Substitutions in a minibinder designed against CcmA

The target was CcmA, an integral membrane protein from Spirochaetaceae involved in cell shape determination.

Target sequence: MSDLRVRNIDEDEIDTVLGEDVEFQGDISFDNLVLIKGQVNGQLHSTSDVFISPTARVHAELDAQVISVKGSVQGDIRALRRLELFSTSSISGSIQTPDMIMQSGARFNGSCRMDVDSDMDIRSKGE

Starting binder sequence, 64 residues: SDFRIILRFKNGKEIVIEDEEDIEEAMEEVAEFYDGDEKKIKKMENLLKALAKLMANAPIILKQ

Computed backbone of the complex, before any changes:
Amino acid sequence: MSDLRVRNIDEDEIDTVLGEDVEFQGDISFDNLVLIKGQVNGQLHSTSDVFISPTARVHAELDAQVISVKGSVQGDIRALRRLELFSTSSISGSIQTPDMIMQSGARFNGSCRMDVDSDMDIRSKGE
Amino acid sequence: SDFRIILRFKNGKEIVIEDEEDIEEAMEEVAEFYDGDEKKIKKMENLLKALAKLMANAPIILKQ
């Protein structure tokens, strides 16, 4: 499996970084690429992509276009375009995404739906 | 406020951010907290600015 668009991310090119020394609690929305290296509890949404580093501990609902996971996530993941589970990732909970890449070694315990969610259906003219 | 951000530093100090006033306070102290590490300082300032924009423009993000 080779996707040349899925490569190492240069942290200096990402505008929003929740570093290892950050613990977020609550609900937050961003309109850009987000790198999570710390702890997140609650809900995190991005209109773009979310990257979860190996040091991250996420207990949250995640909602973004592409979600790339190298760390730990417990909760519900909604990746509108694609979910990428790297070999170091550990996911517990539910996944909703039309497309998924899972590397050998990734751990997932829960349920996965790969159909279009009615709330995420951008093909219908209704909002 | 329906959210908070806790910045935990290696010296044991914590900053709790729940509103824009807390962000302004954190901005003033960022350089001291990171002991001159310019990359960490820049990243933290960018995060704080992003949070300030969200607090000013998006009361809906606190809805659930």
């Amino acid at each position: 499996m080779s996707d040349l668009r899925v490569r190492n991310i240069d942290e200096d090119e990402i505008d929003t970084v929740l570093g290892e020394d950050v613990e977020f609690q609550g609900d937050i929305s961003f309109d850009n690429l987000v790198l999570i290296k710390g702890q997140v509890n609650g809900q995190l949404h991005s209109t773009s992509d979310v990257f979860i580093s190996p040091t991250a501990r996420v207990h949250a609902e995640l909602d973004a276009q592409v979600i790339s996971v190298k760390g730990s996530v417990q909760g519900d993941i909604r990746a509108l375009r694609r979910l990428e589970l790297f070999s170091t990732s550990s996911i517990s909970g539910s996944i909703q995404t039309p497309d998924m890449i899972m590397q050998s070694g990734a751990r997932f315990n829960g349920s996965c739906r790969m159909d279009v969610d009615s709330d995420m259906d951008i093909r219908s003219k209704g909002e | 406020s329906d959210f908070r951000i806790i910045l935990r530093f290696k010296n044991g100090k914590e900053i709790v951010i729940e509103d824009e006033e807390d962000i302004e306070e954190a901005m003033e102290e960022v350089a001291e907290f990171y002991d001159g590490d310019e990359k960490k300082i820049k990243k933290m300032e960018n995060l704080l600015k992003a949070l300030a924009k969200l607090m000013a423009n998006a009361p809906i993000i606190l809805k659930q």

All structures and binding effects were predicted from computer models of the interface, and none was measured.

With Phe9Tyr/Lys39Glu present, the binder's predicted hold on the target stayed about the same. These substitutions added a hydroxyl in the binder's first strand and reversed a charge in its second helix. Neither sequence could be placed reliably on the target, and the starting design remained the baseline.

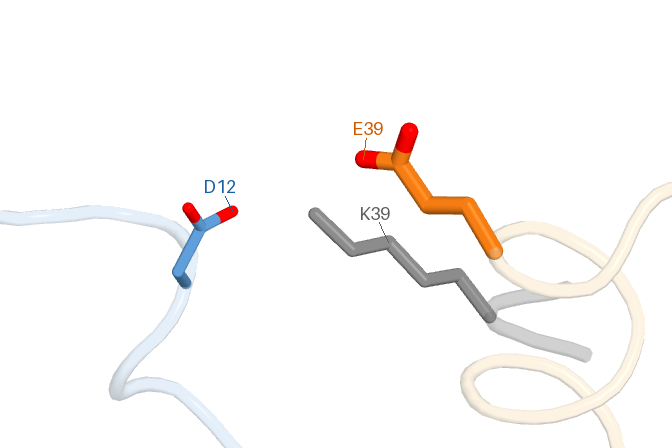
Lys39Glu near target Asp12, with the old side chain in gray, the new one in orange and target residues in blue. In every panel, a dashed line is a polar contact in that particular model; the text counts only contacts that most of the models share.

When Phe3Trp/Ile6Thr was applied, predicted binding stayed flat. A larger ring in the binder's N-terminal loop and a more polar side chain in its first strand left the binding mode unresolved, and the mutant was set aside.

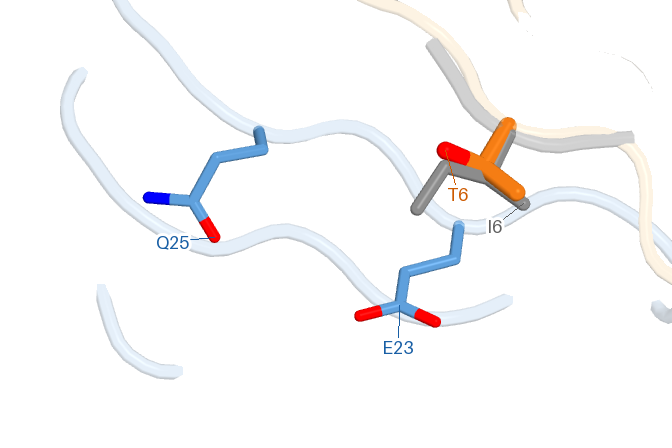
Ile6Thr with target Glu23 and Gln25.

The Phe3Asn/Arg4His mutant was predicted to associate about as readily as the baseline. Removing a hydrophobic ring and a positive charge from the same loop gave no dependable placement, so the baseline was unchanged.

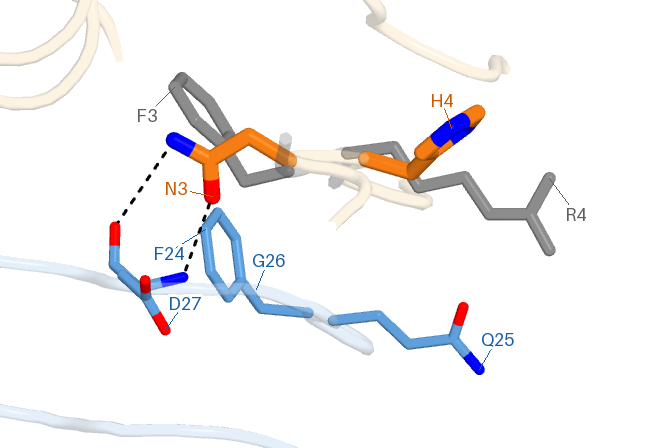
Phe3Asn/Arg4His with target Phe24, Gln25, Gly26 and Asp27.

With Leu7Ile/Lys43Gln, the predicted hold tightened, and this mutant became the baseline. A well-defined complex now emerged, in which Ile7 in the binder's first strand lay against target Val22 and Phe24, and Gln43 in its second helix against target Val17. Isoleucine is β-branched and suits strands, while an uncharged glutamine may sit more easily than lysine beside a valine. Either substitution could have been responsible.

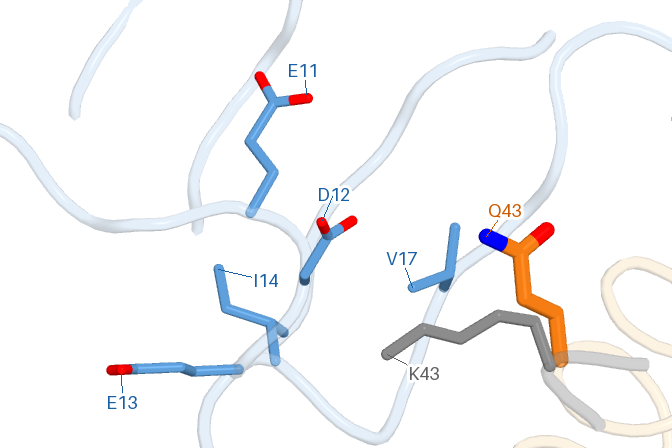
Lys43Gln with target Glu11, Asp12, Glu13, Ile14 and Val17.

Applying Arg8Ile/Tyr34Asn lowered predicted binding. Binder Arg8 had lain along target Glu23, pairing with its backbone and forming a salt bridge with its side chain, while Tyr34 in the binder's first helix had hydrogen-bonded to target Asp21. Isoleucine cannot supply the charge, and asparagine has much less reach than tyrosine. Those losses may explain why the mutant had no reliable placement, and it was discarded.

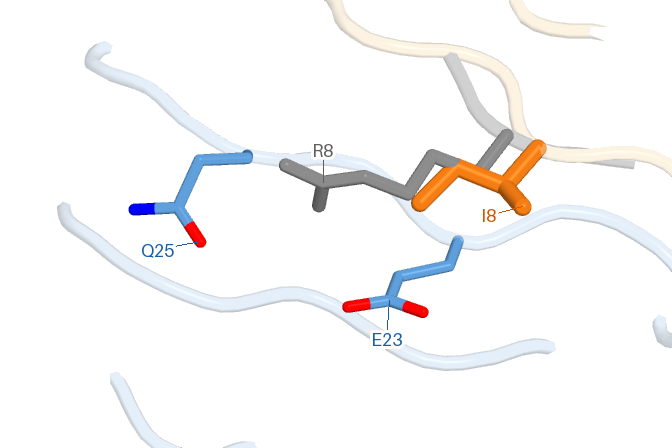
Arg8Ile, laid onto the earlier design's pose, with target Glu23 and Gln25.

The Ile7Phe/Lys10Arg/Lys40Val mutant was predicted to associate less readily than the baseline. Binder Ile7 had covered target Val22 and Phe24, Lys10 had rested against target Asp21, and Lys40 in the second helix had formed a salt bridge with that aspartate. The mutant's position on the target became uncertain, possibly through crowding by the new ring or loss of the charge at position 40. It was not retained.

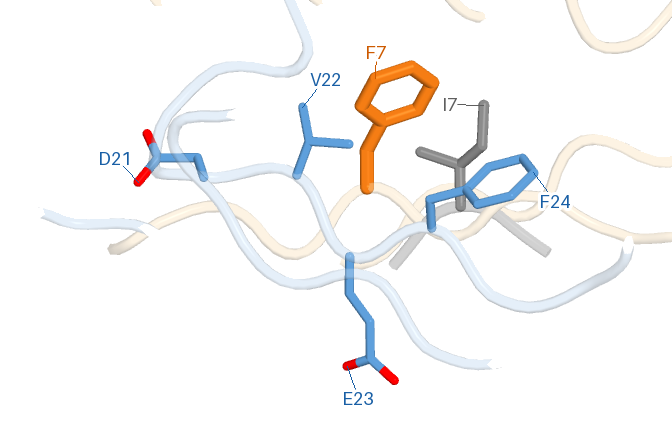
Ile7Phe with target Asp21, Val22, Glu23 and Phe24.

With Phe9Leu/Lys53Leu, the predicted hold loosened. Binder Phe9 had only grazed target Asp21 and Val22, whereas Lys53 in the second helix had formed a salt bridge with target Asp31. Losing that charge pair was the more plausible reason that no clear binding mode remained, although it was not tested alone. The baseline stood.

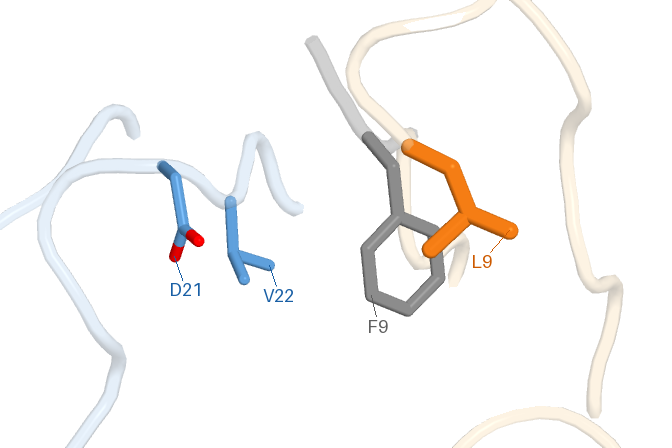
Phe9Leu, laid onto the earlier design's pose, with target Asp21 and Val22.

When Leu47Pro/Leu51Phe was introduced, predicted binding went down. In the binder's second helix, Leu47 had nestled against target Leu18, Phe24 and Phe30, and Leu51 had lightly brushed target Ile28 and Phe30. Proline lacks the backbone hydrogen that a helix needs, and phenylalanine adds bulk, so either could have disturbed this hydrophobic face. The mutant could not be positioned with confidence and was dropped.

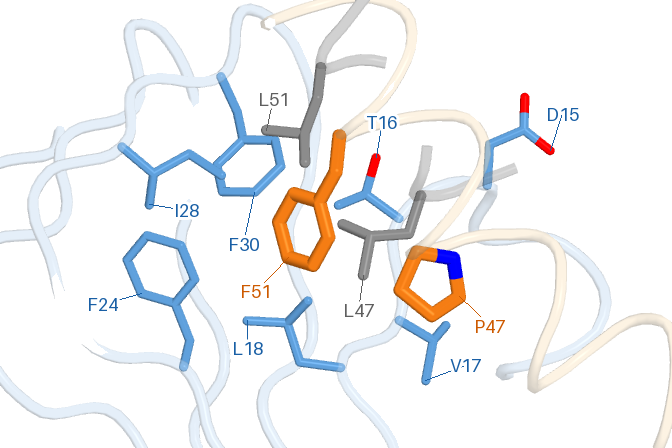
Leu47Pro/Leu51Phe with target Val17, Leu18, Phe24, Ile28 and Phe30.

The Phe3Asn/Leu54His mutant was predicted to associate far more readily and became the baseline. Leu54 in the binder's second helix had contacted only target Ser29. His54 lay across target Asp27, Ile28 and Ser29, hydrogen-bonding to the Ser29 side chain and the backbone of Asp27 and Ser29. A polar ring can satisfy an exposed strand edge as leucine cannot, making His54 the likelier contributor, though it was not isolated. Binder Asn3 lost the faint contact Phe3 had made with target Asp27. Elsewhere, binder Phe9 and Asn46 settled against target Val22 and Asp15, respectively, while binder Ile7 left target Val22 and binder Leu47 left target Phe24.

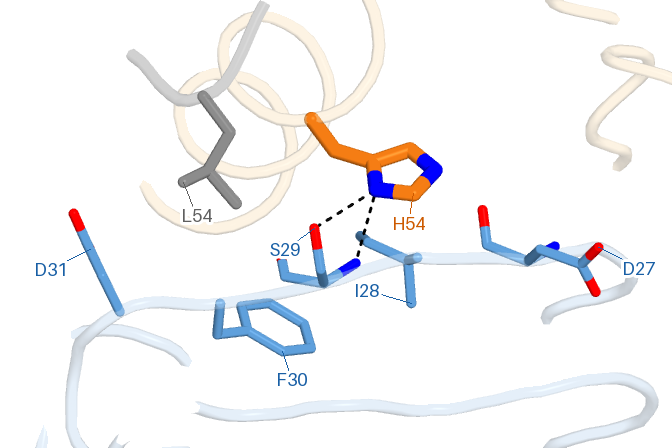
Leu54His with target Asp27, Ile28, Ser29, Phe30 and Asp31.

With Ser1Asn/Ile7Leu/Phe9His, the predicted hold weakened. Binder position 1 made no lasting contact in either form. Leu7 met target Val22 in place of target Phe24, and the more polar His9 gave up the Val22 contact that Phe9 had made. Binder Asn46 also left target Asp15, and binder His54 lost its hydrogen bond to the target Ser29 side chain. Poorer coverage of the target's hydrophobic strand was a plausible cause, and the mutant was not kept.

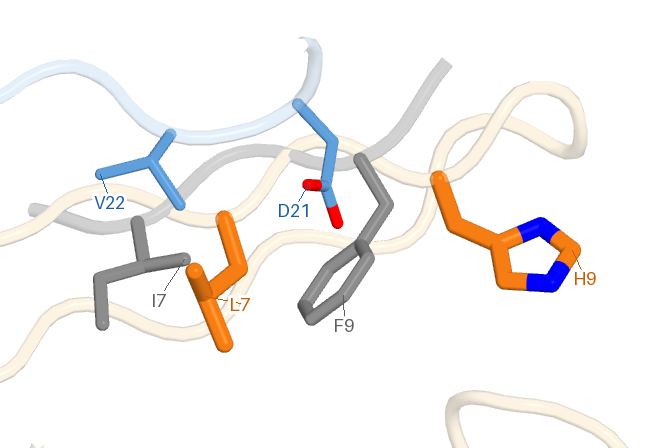
Ile7Leu/Phe9His with target Asp21 and Val22, the old binder laid onto the new pose.

Applying Ile5Val/Leu51Val raised predicted binding, and both substitutions were carried forward. Val5 in the binder's first strand kept its predecessor's contact with target Phe24. Val51 reached target Phe24 as well as Ile28, which Leu51 had already touched, and binder Ala50 also gained contact with target Ile28. The smaller side chains may have let the surfaces fit more closely. The improvement came even though binder His54 lost its hydrogen bonds to the target backbone.

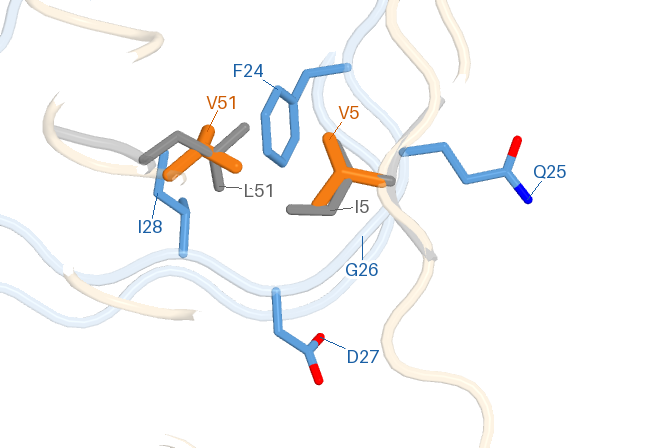
Ile5Val/Leu51Val with target Phe24, Gln25, Gly26, Asp27 and Ile28.

The Gln43Glu/Ala50Pro/Asn57Arg mutant was predicted to associate less readily and was discarded. Glu43 still met target Val17, Pro50 still met target Ile28 and Phe30, and Arg57 skimmed target Ser29, where Asn57 had made no steady contact. However, binder Lys39 lost a salt bridge to target Asp12, and binder His54 no longer rested against target Ser29. Proline may have strained the second helix, or the added negative charge may have suited the acidic target poorly.

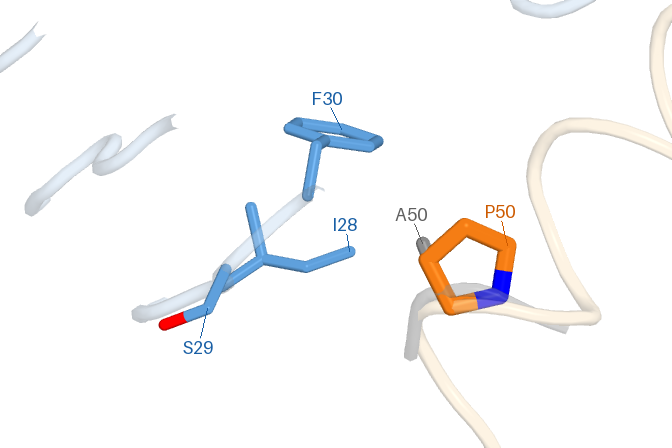
Ala50Pro with target Ile28, Ser29 and Phe30.

With Met44Phe/Ala50Ile, the predicted hold loosened sharply, and the baseline was retained. In the second helix, Met44 had only brushed target Val17 and Val22, whereas Phe44 pressed against Val22. Ile50 added target Thr16 to the Ile28 and Phe30 contacts of alanine. Binder Lys40 gained a salt bridge to target Asp21, and binder His54 regained a hydrogen bond to the target Asp27 backbone but stopped resting against target Ser29. These mostly added contacts did not explain the large decline, although the bulkier side chains may have crowded the interface.

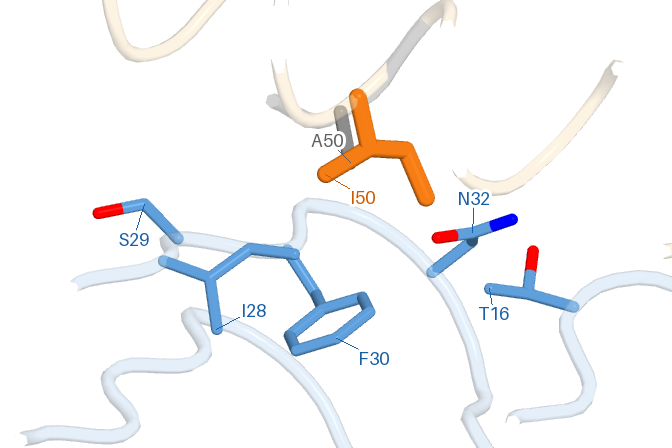
Ala50Ile with target Thr16, Ile28, Ser29, Phe30 and Asn32.

When Phe9Leu/Asp35Arg/Ala50Asn was applied, predicted binding went up, giving a new baseline. Leu9 preserved the contact with target Val22, and Asn50 those with target Ile28 and Phe30. Binder loop position 35 had no persistent partner before or after, although replacing a negative charge with a positive one may have favored approach to the acidic target. Binder Lys40 gained a salt bridge to target Asp21, while binder Lys10 lost its backbone hydrogen bond to that residue. No single substitution could be credited, but the tolerance of Leu9 here pointed toward Lys53Leu as the liability in their earlier pairing.

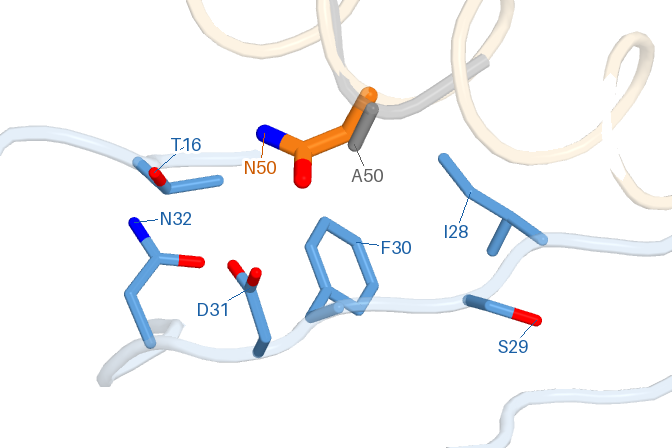
Ala50Asn with target Thr16, Ile28, Phe30, Asp31 and Asn32.

The Arg4Pro/Glu20Pro mutant was predicted to associate about as readily as the baseline, which was kept. Binder loop position 4 only grazed target Gln25 and Gly26 in either form, and position 20 in the first helix made no regular contact. These prolines were probably tolerated because both sites lay outside the core interface.

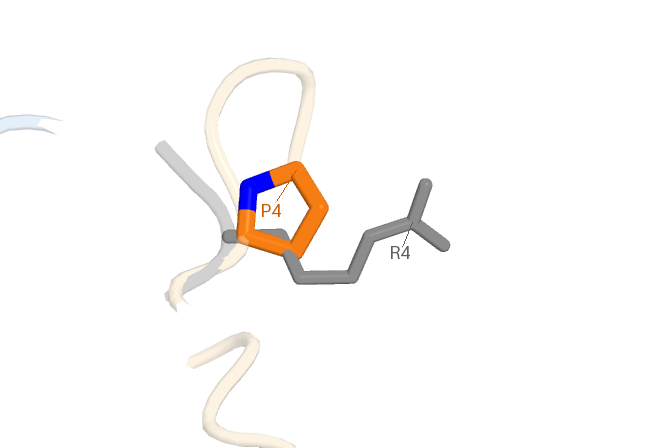
Arg4Pro, with no target residue close enough to be drawn.

With Ile7Asn/Asn50His, the predicted hold weakened greatly, and the mutant was not adopted. Asn7 exchanged isoleucine's hydrophobic contact with target Phe24 for hydrogen bonds to the side chain and backbone of target Asp21. His50 kept target Phe30 but lost Ile28. The binder shifted, so that its Asn3 met target Phe24 and Asp27, and its Arg4 paired with the target Gln25 backbone. Binder Ile6 and Arg8 lost their backbone pairing with target Gln25 and Glu23, respectively. The new polar contacts apparently could not compensate for the displaced strand.

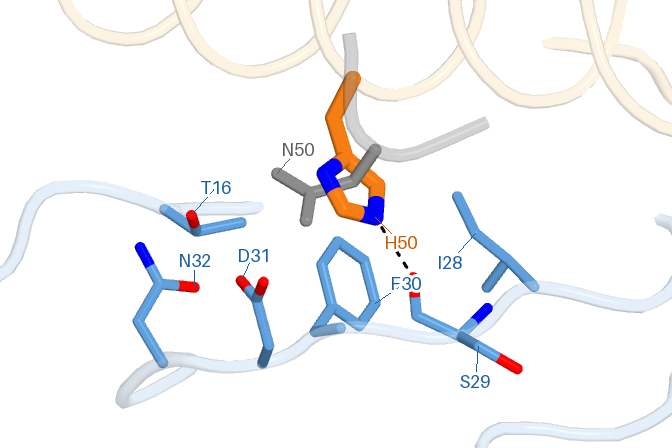
Asn50His with target Thr16, Ile28, Phe30, Asp31 and Asn32.

The best design carried Phe3Asn/Ile5Val/Leu7Ile/Phe9Leu/Asp35Arg/Lys43Gln/Ala50Asn/Leu51Val/Leu54His. It was predicted to bind far better than the starting design, with a confidently modelled interface.

Final binder sequence: SDNRVIIRLKNGKEIVIEDEEDIEEAMEEVAEFYRGDEKKIKQMENLLKNVAKHMANAPIILKQ

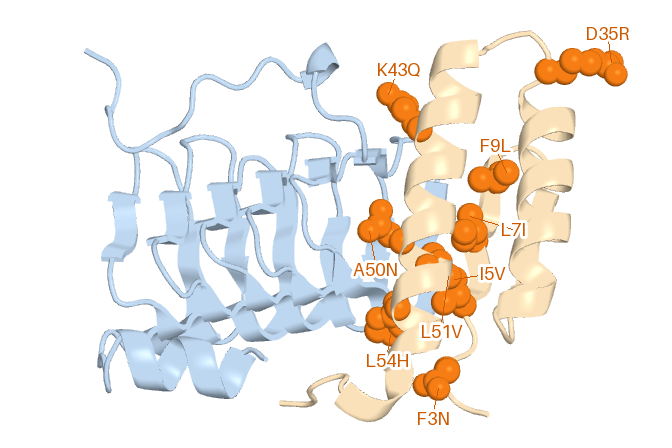
The whole final complex, with the target in pale blue, the binder in pale orange and side chains that differ from the start as orange spheres.

Overall, the predictions favored a binder strand paired through the backbones of Ile6 and Arg8 with target Gln25 and Glu23, with aliphatic Val5, Ile7 and Leu9 covering target Phe24 and Val22. In the second helix, they favored modestly sized Leu47, Asn50 and Val51 against target Leu18, Phe24, Ile28 and Phe30. Neutral polar residues flanked these, with binder Gln43 at target Val17, Asn46 at target Asp15 and hydrogen-bonding His54 at target Ser29. The target's acidic residues were best met by positive or hydrogen-donating binder side chains: Arg8 for Glu23, Lys39 for Asp12, Tyr34 and Lys40 for Asp21, and Lys53 for Asp31.

Because substitutions were tested in groups, the features to avoid remained inferences. The predictions disfavored mutants with prolines in the second helix, polar residues at binder positions 7 or 9, aromatic rings at 7, 44 or 51, isoleucine or histidine at 50, or hydrophobic replacements for the salt-bridging Arg8, Lys40 and Lys53.